Interviewer: What chemical problem does this site on a bacterial nucleotidyltransferase pose for a nanobody?

Designer: It is largely helical and mixes hydrophobic side chains with arginines and acidic residues. A binder has to cover the greasy parts without stranding polar groups away from water. The structures and binding outcomes here all come from computation, with nothing measured experimentally.

Interviewer: The target sequence is: MSTEVRWHYRFRNFSRAYTLLREALEREVAELNELEREGVIQRFEYTFELAWLTLKDRLEYDGVVLATVTPRNVIREAFAAKLITDGAAWTDMLTDRNLMSHTYDFARFETVIENIRNRYLALLDDLYQRFGLEALE

The starting nanobody, numbered sequentially rather than by an antibody scheme, is: QVQLQESGGGLVEAGGSLRLSCLGSGLLSGLLLVGWFRQAPGKEREFVASIGVFAGRTNYADSVKGRFTISRDNAKNTVYLQMSSLKPEDTAVYYCAGLDPYVNAVWGQGTQVTVSS

Co-folded model of the target and the binder:
């Protein structure tokens, strides 16, 4: 029998992935070689996966019945439940994550990394701070 | 391991100001979220303010909004709580706390703030 609530365990894994992504983005993209840029993309993809799964587990913990368990539906339900505040930006993040898994264009990686830095990190920051504050309280 | 030490507490008259400091012995970048909490005698500890170390996003308890400001200085490894328009009900021990990447809390020992009427 588990002694930890499922979404707590998932959030802990998200926290670790988020930390590694943040650390990888401390350097300017121009300082990263092509392998390092791919590594940033992979860390983002993993962090996003844990983010939407944390939202899924929290929704289920709160008693929300999910008709379909997909990232898109979970994002929609999380916005409706006010667990996130910018559903459109989260949807754009999902779209870009899906596109990243189908490209080997290294020039595109630089543009993607700047989109992560300038737009999507703020969404992940908000998620971390919301659930992290609950852990401190 | 990061350790936190508060300073800047003391006795102040109502309407006055104080700045609390939270110094990390180690890199504050090892903590992803740093906050201030307070505990008055006979009461439960309550949230005051928090700041994300990387993003800098701040949150405040309703009771202190507009009067308290949390900030950070990564070069000095320090988080500050600027308190203004202090009231006797702000009297409490103020604690600095942080959350590491493994969701473990780190707490300081506290600093006393006493607001006289």
């Amino acid at each position: 029998m588990s002694t930890e609530v499922r979404w707590h365990y998932r959030f802990r894994n998200f926290s670790r992935a988020y930390t590694l992504l943040r650390e990888a983005l401390e350097r300017e993209v121009a300082e990263l070689n092509e392998l390092e840029r791919e590594g940033v993309i992979q860390r983002f993809e993993y962090t996003f996966e844990l983010a939407w799964l944390t939202l899924k587990d929290r929704l289920e913990y709160d008693g929300v019945v999910l008709a379909t368990v997909t990232p898109r539906n979970v994002i929609r339900e999380a916005f409706a439940a006010k667990l996130i505040t910018d559903g459109a930006a989260w949807t754009d993040m999902l779209t870009d994550r899906n596109l990243m898994s189908h490209t080997y264009d290294f020039a595109r990686f630089e543009t993607v990394i700047e989109n992560i830095r300038n737009r999507y990190l703020a969404l992940l920051d908000d998620l971390y701070q919301r659930f992290g504050l609950e852990a401190l309280e | 391991q990061v350790q936190l030490q508060e300073s800047g507490g003391g006795l102040v008259e109502a309407g006055g100001s104080l700045r609390l400091s939270c110094l990390g012995s180690g890199l504050l970048s090892g903590l992803l979220l740093v906050g201030w909490f307070r505990q008055a005698p006979g009461k439960e500890r309550e949230f005051v303010a928090s700041i994300g170390v990387f993003a800098g996003r701040t949150n405040y308890a309703d009771s202190v909004k507009g009067r308290f400001t949390i900030s950070r200085d990564n070069a000095k490894n320090t988080v500050y709580l600027q308190m203004s328009s202090l009231k006797p009900e702000d009297t409490a021990v103020y604690y600095c706390a942080g959350l590491d990447p493994y969701v473990n809390a780190v707490w300081g020992q506290g600093t006393q703030v006493t607001v006289s009427s």

The first step is L33F. What does the binder's Leu33 touch?

Designer: It lies in CDR1, against the target's Gln129, Gly132 and Leu133. The edit is predicted to be damaging. No reliable pose emerges, so I can only infer that a rigid ring fits poorly against this helix.

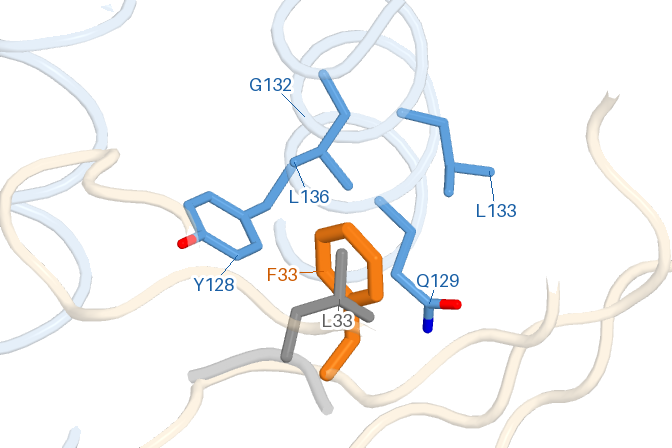
L33F is shown near the target's Gln129, Gly132 and Leu133, with the old side chain gray, the new one orange and target residues blue. Each close-up shows one of several predicted models, with close polar atoms joined by dashes; the text follows the consensus of the predictions, so the two can differ.

Interviewer: What about Y102Q, in CDR3?

Designer: Tyr102 rests on the target's Arg16, and its backbone hydrogen-bonds to Arg12. The prediction is that glutamine is damaging. The binder's placement becomes uncertain, perhaps because a neutral amide offers Arg16 less than an aromatic face does.

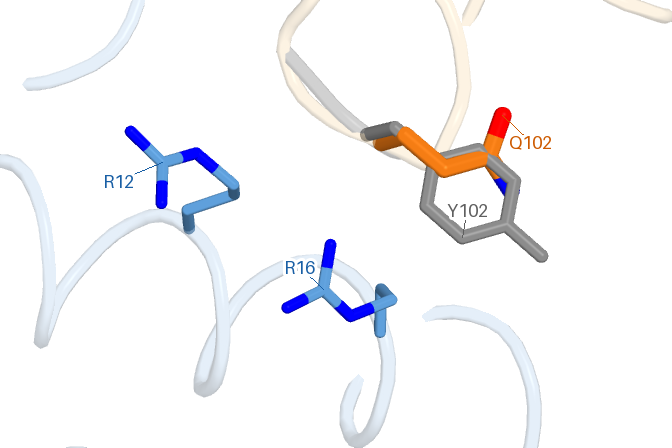
Y102Q is shown with the target's Arg12 and Arg16.

Interviewer: And S50Y?

Designer: Ser50, in CDR2, only grazes the target's Leu133. Tyrosine is predicted to be damaging, and leaves no dependable pose. There may be too little room for a ring.

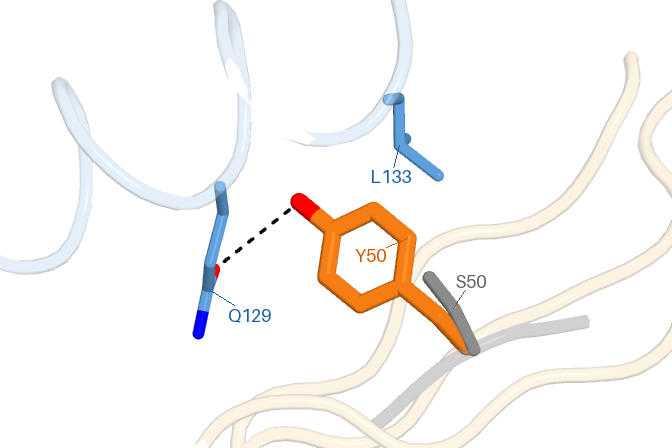
S50Y appears beside the target's Gln129 and Leu133.

Interviewer: How does A105S fare?

Designer: Ala105, in CDR3, brushes the target's Leu136. This edit is also predicted to be damaging. Without a trustworthy complex the cause is unclear, though a hydroxyl may suit that nonpolar neighbor poorly.

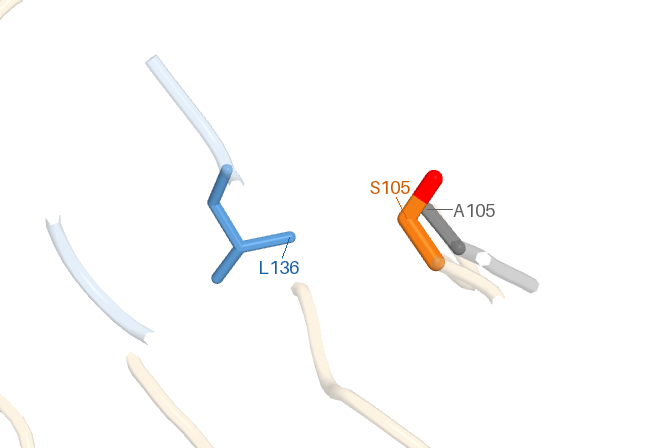
A105S is drawn with the target's Leu136.

Interviewer: Next is G98W.

Designer: Gly98, at the base of CDR3, has just a glancing contact with the target's Leu136. Tryptophan is predicted to be damaging, with no convincing docked arrangement. So much bulk in place of glycine could distort the loop.

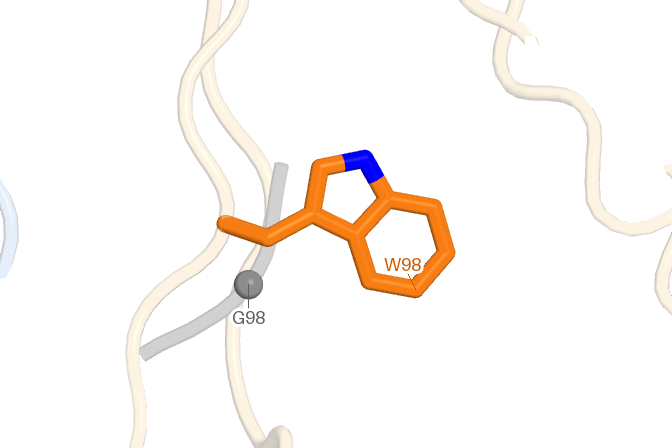
G98W is shown with no target residue near enough to draw.

Interviewer: What happens with A55H?

Designer: Ala55, in CDR2, lightly touches the target's Arg22 and Asp125. Histidine is predicted to be damaging. The pose is unresolved, and my guess is that the ring crowds those residues.

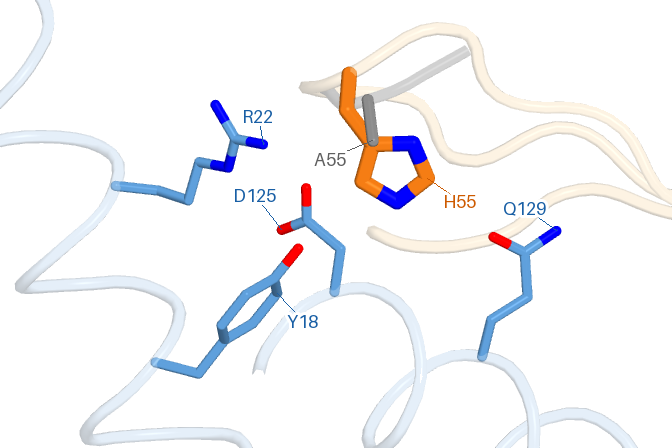
A55H sits among the target's Tyr18, Arg22, Asp125 and Gln129.

Interviewer: And L33T?

Designer: The baseline is still the starting design, with Leu33 against the target's Gln129, Gly132 and Leu133. Threonine is predicted to be damaging, again without a reliable pose. Since both a larger and a smaller residue do worse, leucine's shape probably matters.

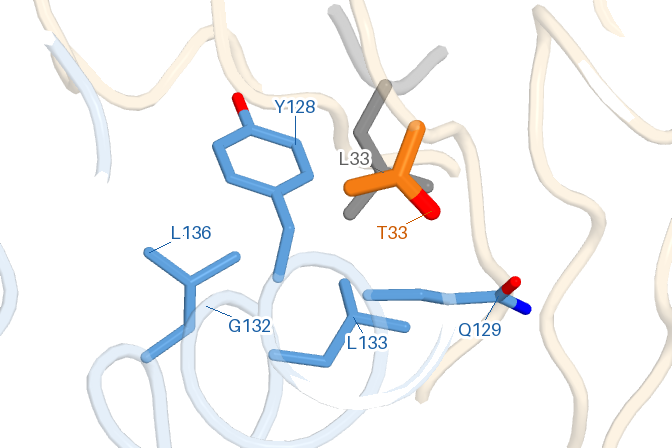
L33T is shown with the target's Tyr128, Gln129, Gly132, Leu133 and Leu136.

Interviewer: What about A55S?

Designer: This replaces the same alanine at the edge of the target's Arg22 and Asp125. It is predicted to be strongly advantageous. Ser55 packs against Asp125 and hydrogen-bonds to the target's Gln129. A hydroxyl seems to supply a polar partner without histidine's bulk. A55S enters the baseline.

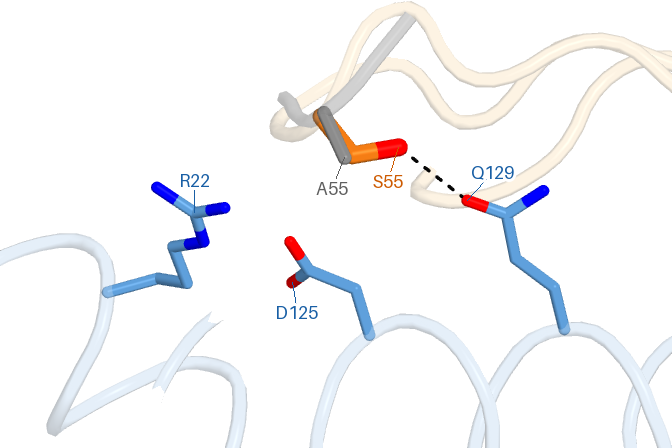
A55S appears with the target's Arg22, Asp125 and Gln129.

Interviewer: From there, what does Y102I do?

Designer: In this baseline, Tyr102 leans on the target's Arg16. Isoleucine is predicted to be severely damaging. It contacts Arg12 instead, through packing and a backbone hydrogen bond. The binder's Pro101 gains a backbone bond to Arg16, but Leu33 loses the target's Gln129. A branched hydrocarbon is probably a poor partner for Arg16, offering neither an aromatic face nor a charge.

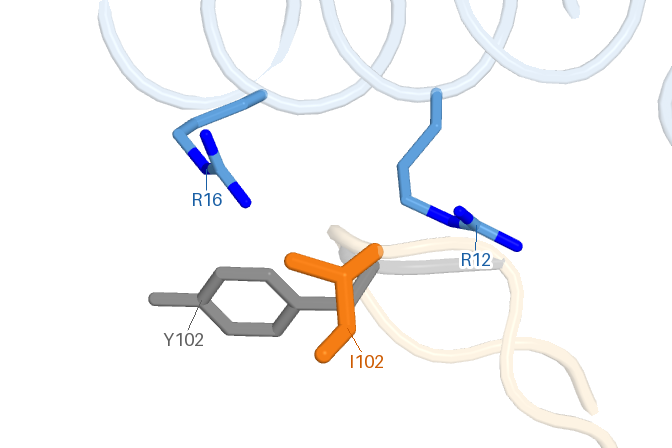
Y102I is drawn beside the target's Arg12 and Arg16.

Interviewer: The next step is F54D+R57H, both in CDR2.

Designer: Phe54 covers the target's Tyr18, Thr19 and Arg22. Arg57 forms a salt bridge with Asp126 and a backbone hydrogen bond to Gln129. Together the edits are predicted to be highly damaging. Asp54 hardly reaches Arg22, while His57 keeps the backbone bond and packs on Asp125 and Gln129 without the salt bridge. The binder's Leu32, Phe37 and Pro101 also lose contacts. Losing the aromatic cover is a plausible cause, but this step cannot separate the edits.

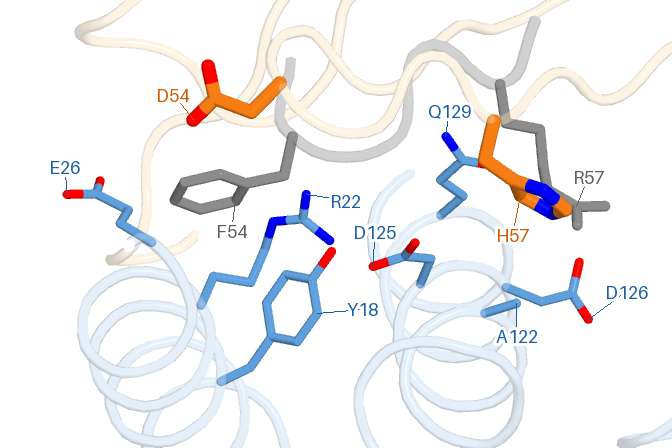
F54D+R57H is shown near the target's Tyr18, Arg22, Asp125, Asp126 and Gln129.

Interviewer: And P101K, in CDR3?

Designer: Pro101 packs against the target's Thr19, with a backbone hydrogen bond to Ser15. Lysine is predicted to be advantageous. It makes the same contacts, so they don't explain the gain, although removing proline's constraint may relax the loop. P101K is carried forward.

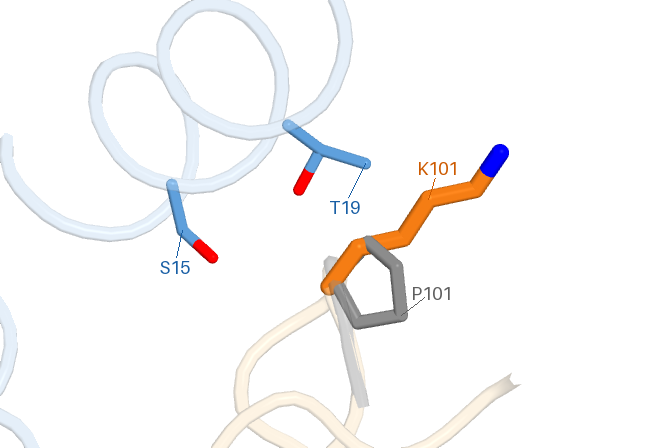
P101K appears with the target's Ser15 and Thr19.

Interviewer: What about L32N+Y102D?

Designer: Leu32, in CDR1, touches the target's Thr19 and Tyr128. Tyr102 lies on Arg16, with its backbone bonded to Arg12. The pair is predicted to be advantageous and joins the baseline. Asn32 hydrogen-bonds to Thr19 and stays against Tyr128, while Asp102 keeps the backbone bond and forms a salt bridge with Arg16. These polar matches apparently outweigh the binder's Lys101 now sitting near the like-charged Arg16, and Phe54 leaving the target's Tyr18. Neither edit can take the credit alone.

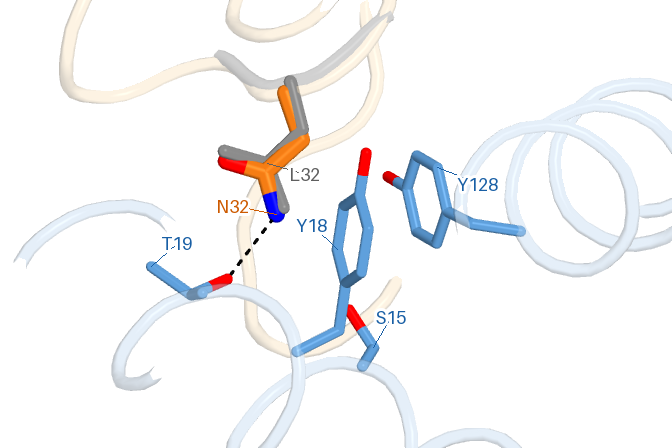
L32N is drawn with the target's Ser15, Tyr18, Thr19 and Tyr128.

Interviewer: How does L99W fare?

Designer: Leu99, in CDR3, sits against the target's Gly132, Ala135 and Leu136. The prediction for tryptophan is strongly damaging. It touches the same residues, but the binder's Phe54 loses the target's Thr19 and Glu23. Ser50 gains packing on Leu133 and Lys101 moves away from Arg16, evidently without compensating. The large ring may tilt the whole binder.

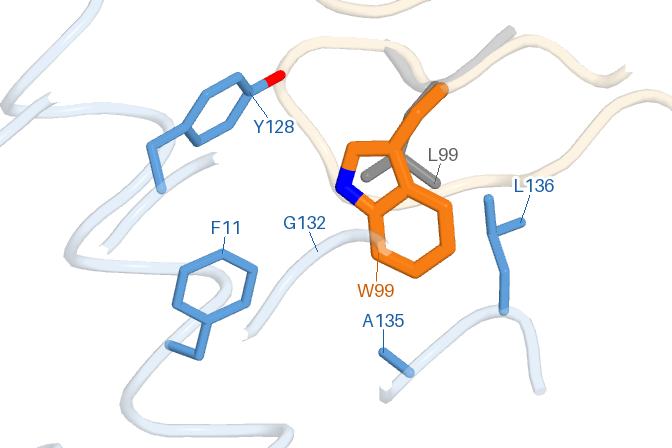
L99W is shown among the target's Phe11, Tyr128, Gly132, Ala135 and Leu136.

Interviewer: And the charge reversal R57D?

Designer: Arg57 packs on the target's Asp125, pairs with Asp126 and bonds to Gln129 through its backbone. Aspartate is predicted to be tolerated, with essentially no change. It sits near both target aspartates, which should be repulsive, but the binder's Asn59 gains a hydrogen bond to Gln129 and Phe54 regains Tyr18. Those may offset the loss. The salt bridge looks dispensable, which points suspicion toward F54D in the earlier pair. The baseline keeps Arg57.

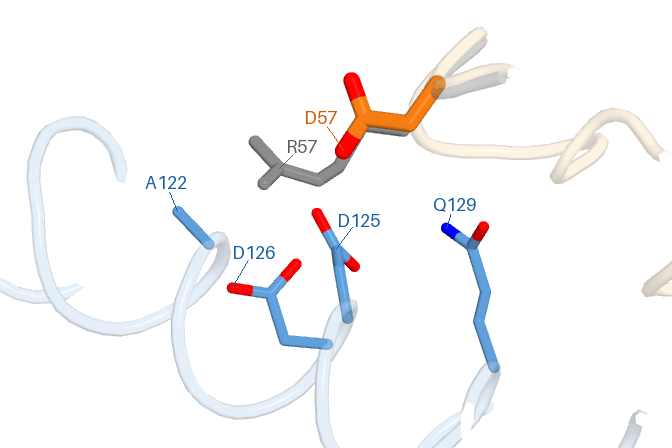
R57D appears near the target's Ala122, Asp125, Asp126 and Gln129.

Interviewer: What does N32Q do?

Designer: Asn32 hydrogen-bonds to the target's Thr19 and rests on Tyr128. Glutamine is predicted to be tolerated, neither helping nor hurting. It keeps the Tyr128 contact and drops the hydrogen bond, suggesting that this bond contributes little. Asn32 stays.

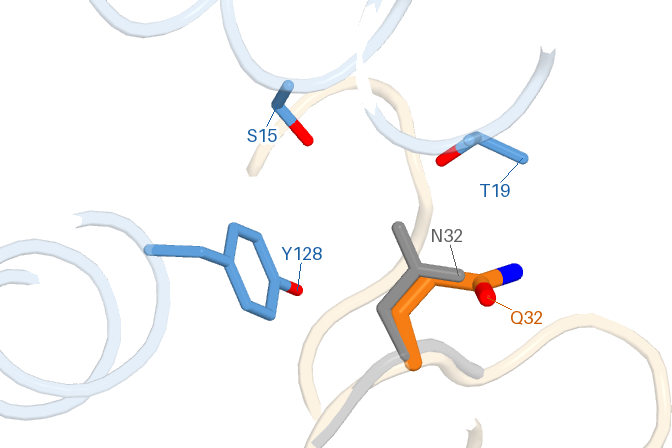
N32Q is drawn beside the target's Ser15, Thr19 and Tyr128.

Interviewer: And N32L+L33I?

Designer: Asn32 has those same contacts, and Leu33 now spans the target's Tyr128, Gln129, Gly132 and Leu136. This combination is predicted to be damaging. Leu32 packs on Tyr18, Thr19 and Tyr128, and Phe54 regains Tyr18, but Ile33 loses Gly132 and Leu136. That shorter reach fits the earlier sensitivity at position 33, although losing the amide at 32 may contribute too.

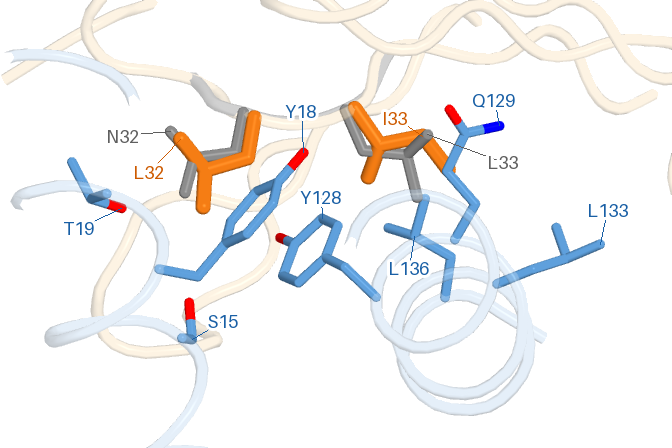
N32L+L33I is shown with the target's Tyr18, Thr19, Tyr128, Gln129 and Leu136.

Interviewer: Which design comes out best overall?

Designer: The one carrying L32N+A55S+P101K+Y102D. It is predicted to bind far better than the start, with a confidently modelled interface.

Its sequence is: QVQLQESGGGLVEAGGSLRLSCLGSGLLSGLNLVGWFRQAPGKEREFVASIGVFSGRTNYADSVKGRFTISRDNAKNTVYLQMSSLKPEDTAVYYCAGLDKDVNAVWGQGTQVTVSS

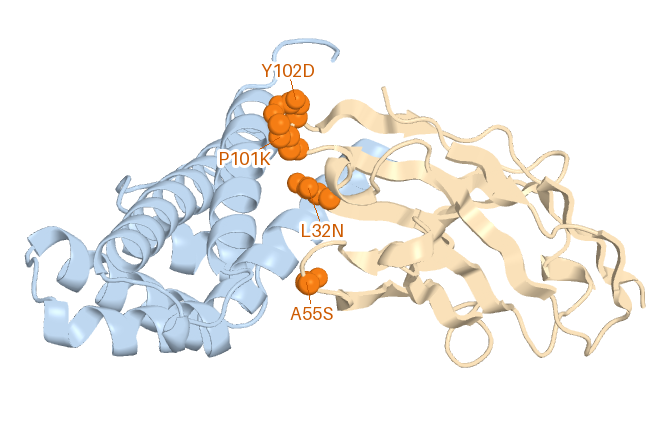
The final complex shows the target in pale blue and the binder in pale orange, with side chains that differ from the start as orange spheres.

Interviewer: So what does this target want from a binder?

Designer: The predictions favor leucines at binder positions 33 and 99, against the target helix running from Tyr128 to Leu136. Framework residues Phe37 and Phe47 add cover there, and Val103 meets the target's Phe11 and Arg12, though none of these was varied. Phe54 over the target's Thr19, Arg22 and Glu23 looks worth keeping.

Around that packing, they favor a small hydroxyl at 55 for the target's Gln129, lysine over proline at 101, and aspartate at 102 facing Arg16, in company with an amide at 32. Position 57 accepts either charge.

They disfavor bulky rings at 33, 50, 55, 98 and 99, beta-branched residues at 33, serine at 105, and glutamine or isoleucine at 102. On this surface, close fit and well-placed polar groups are predicted to do more than added bulk.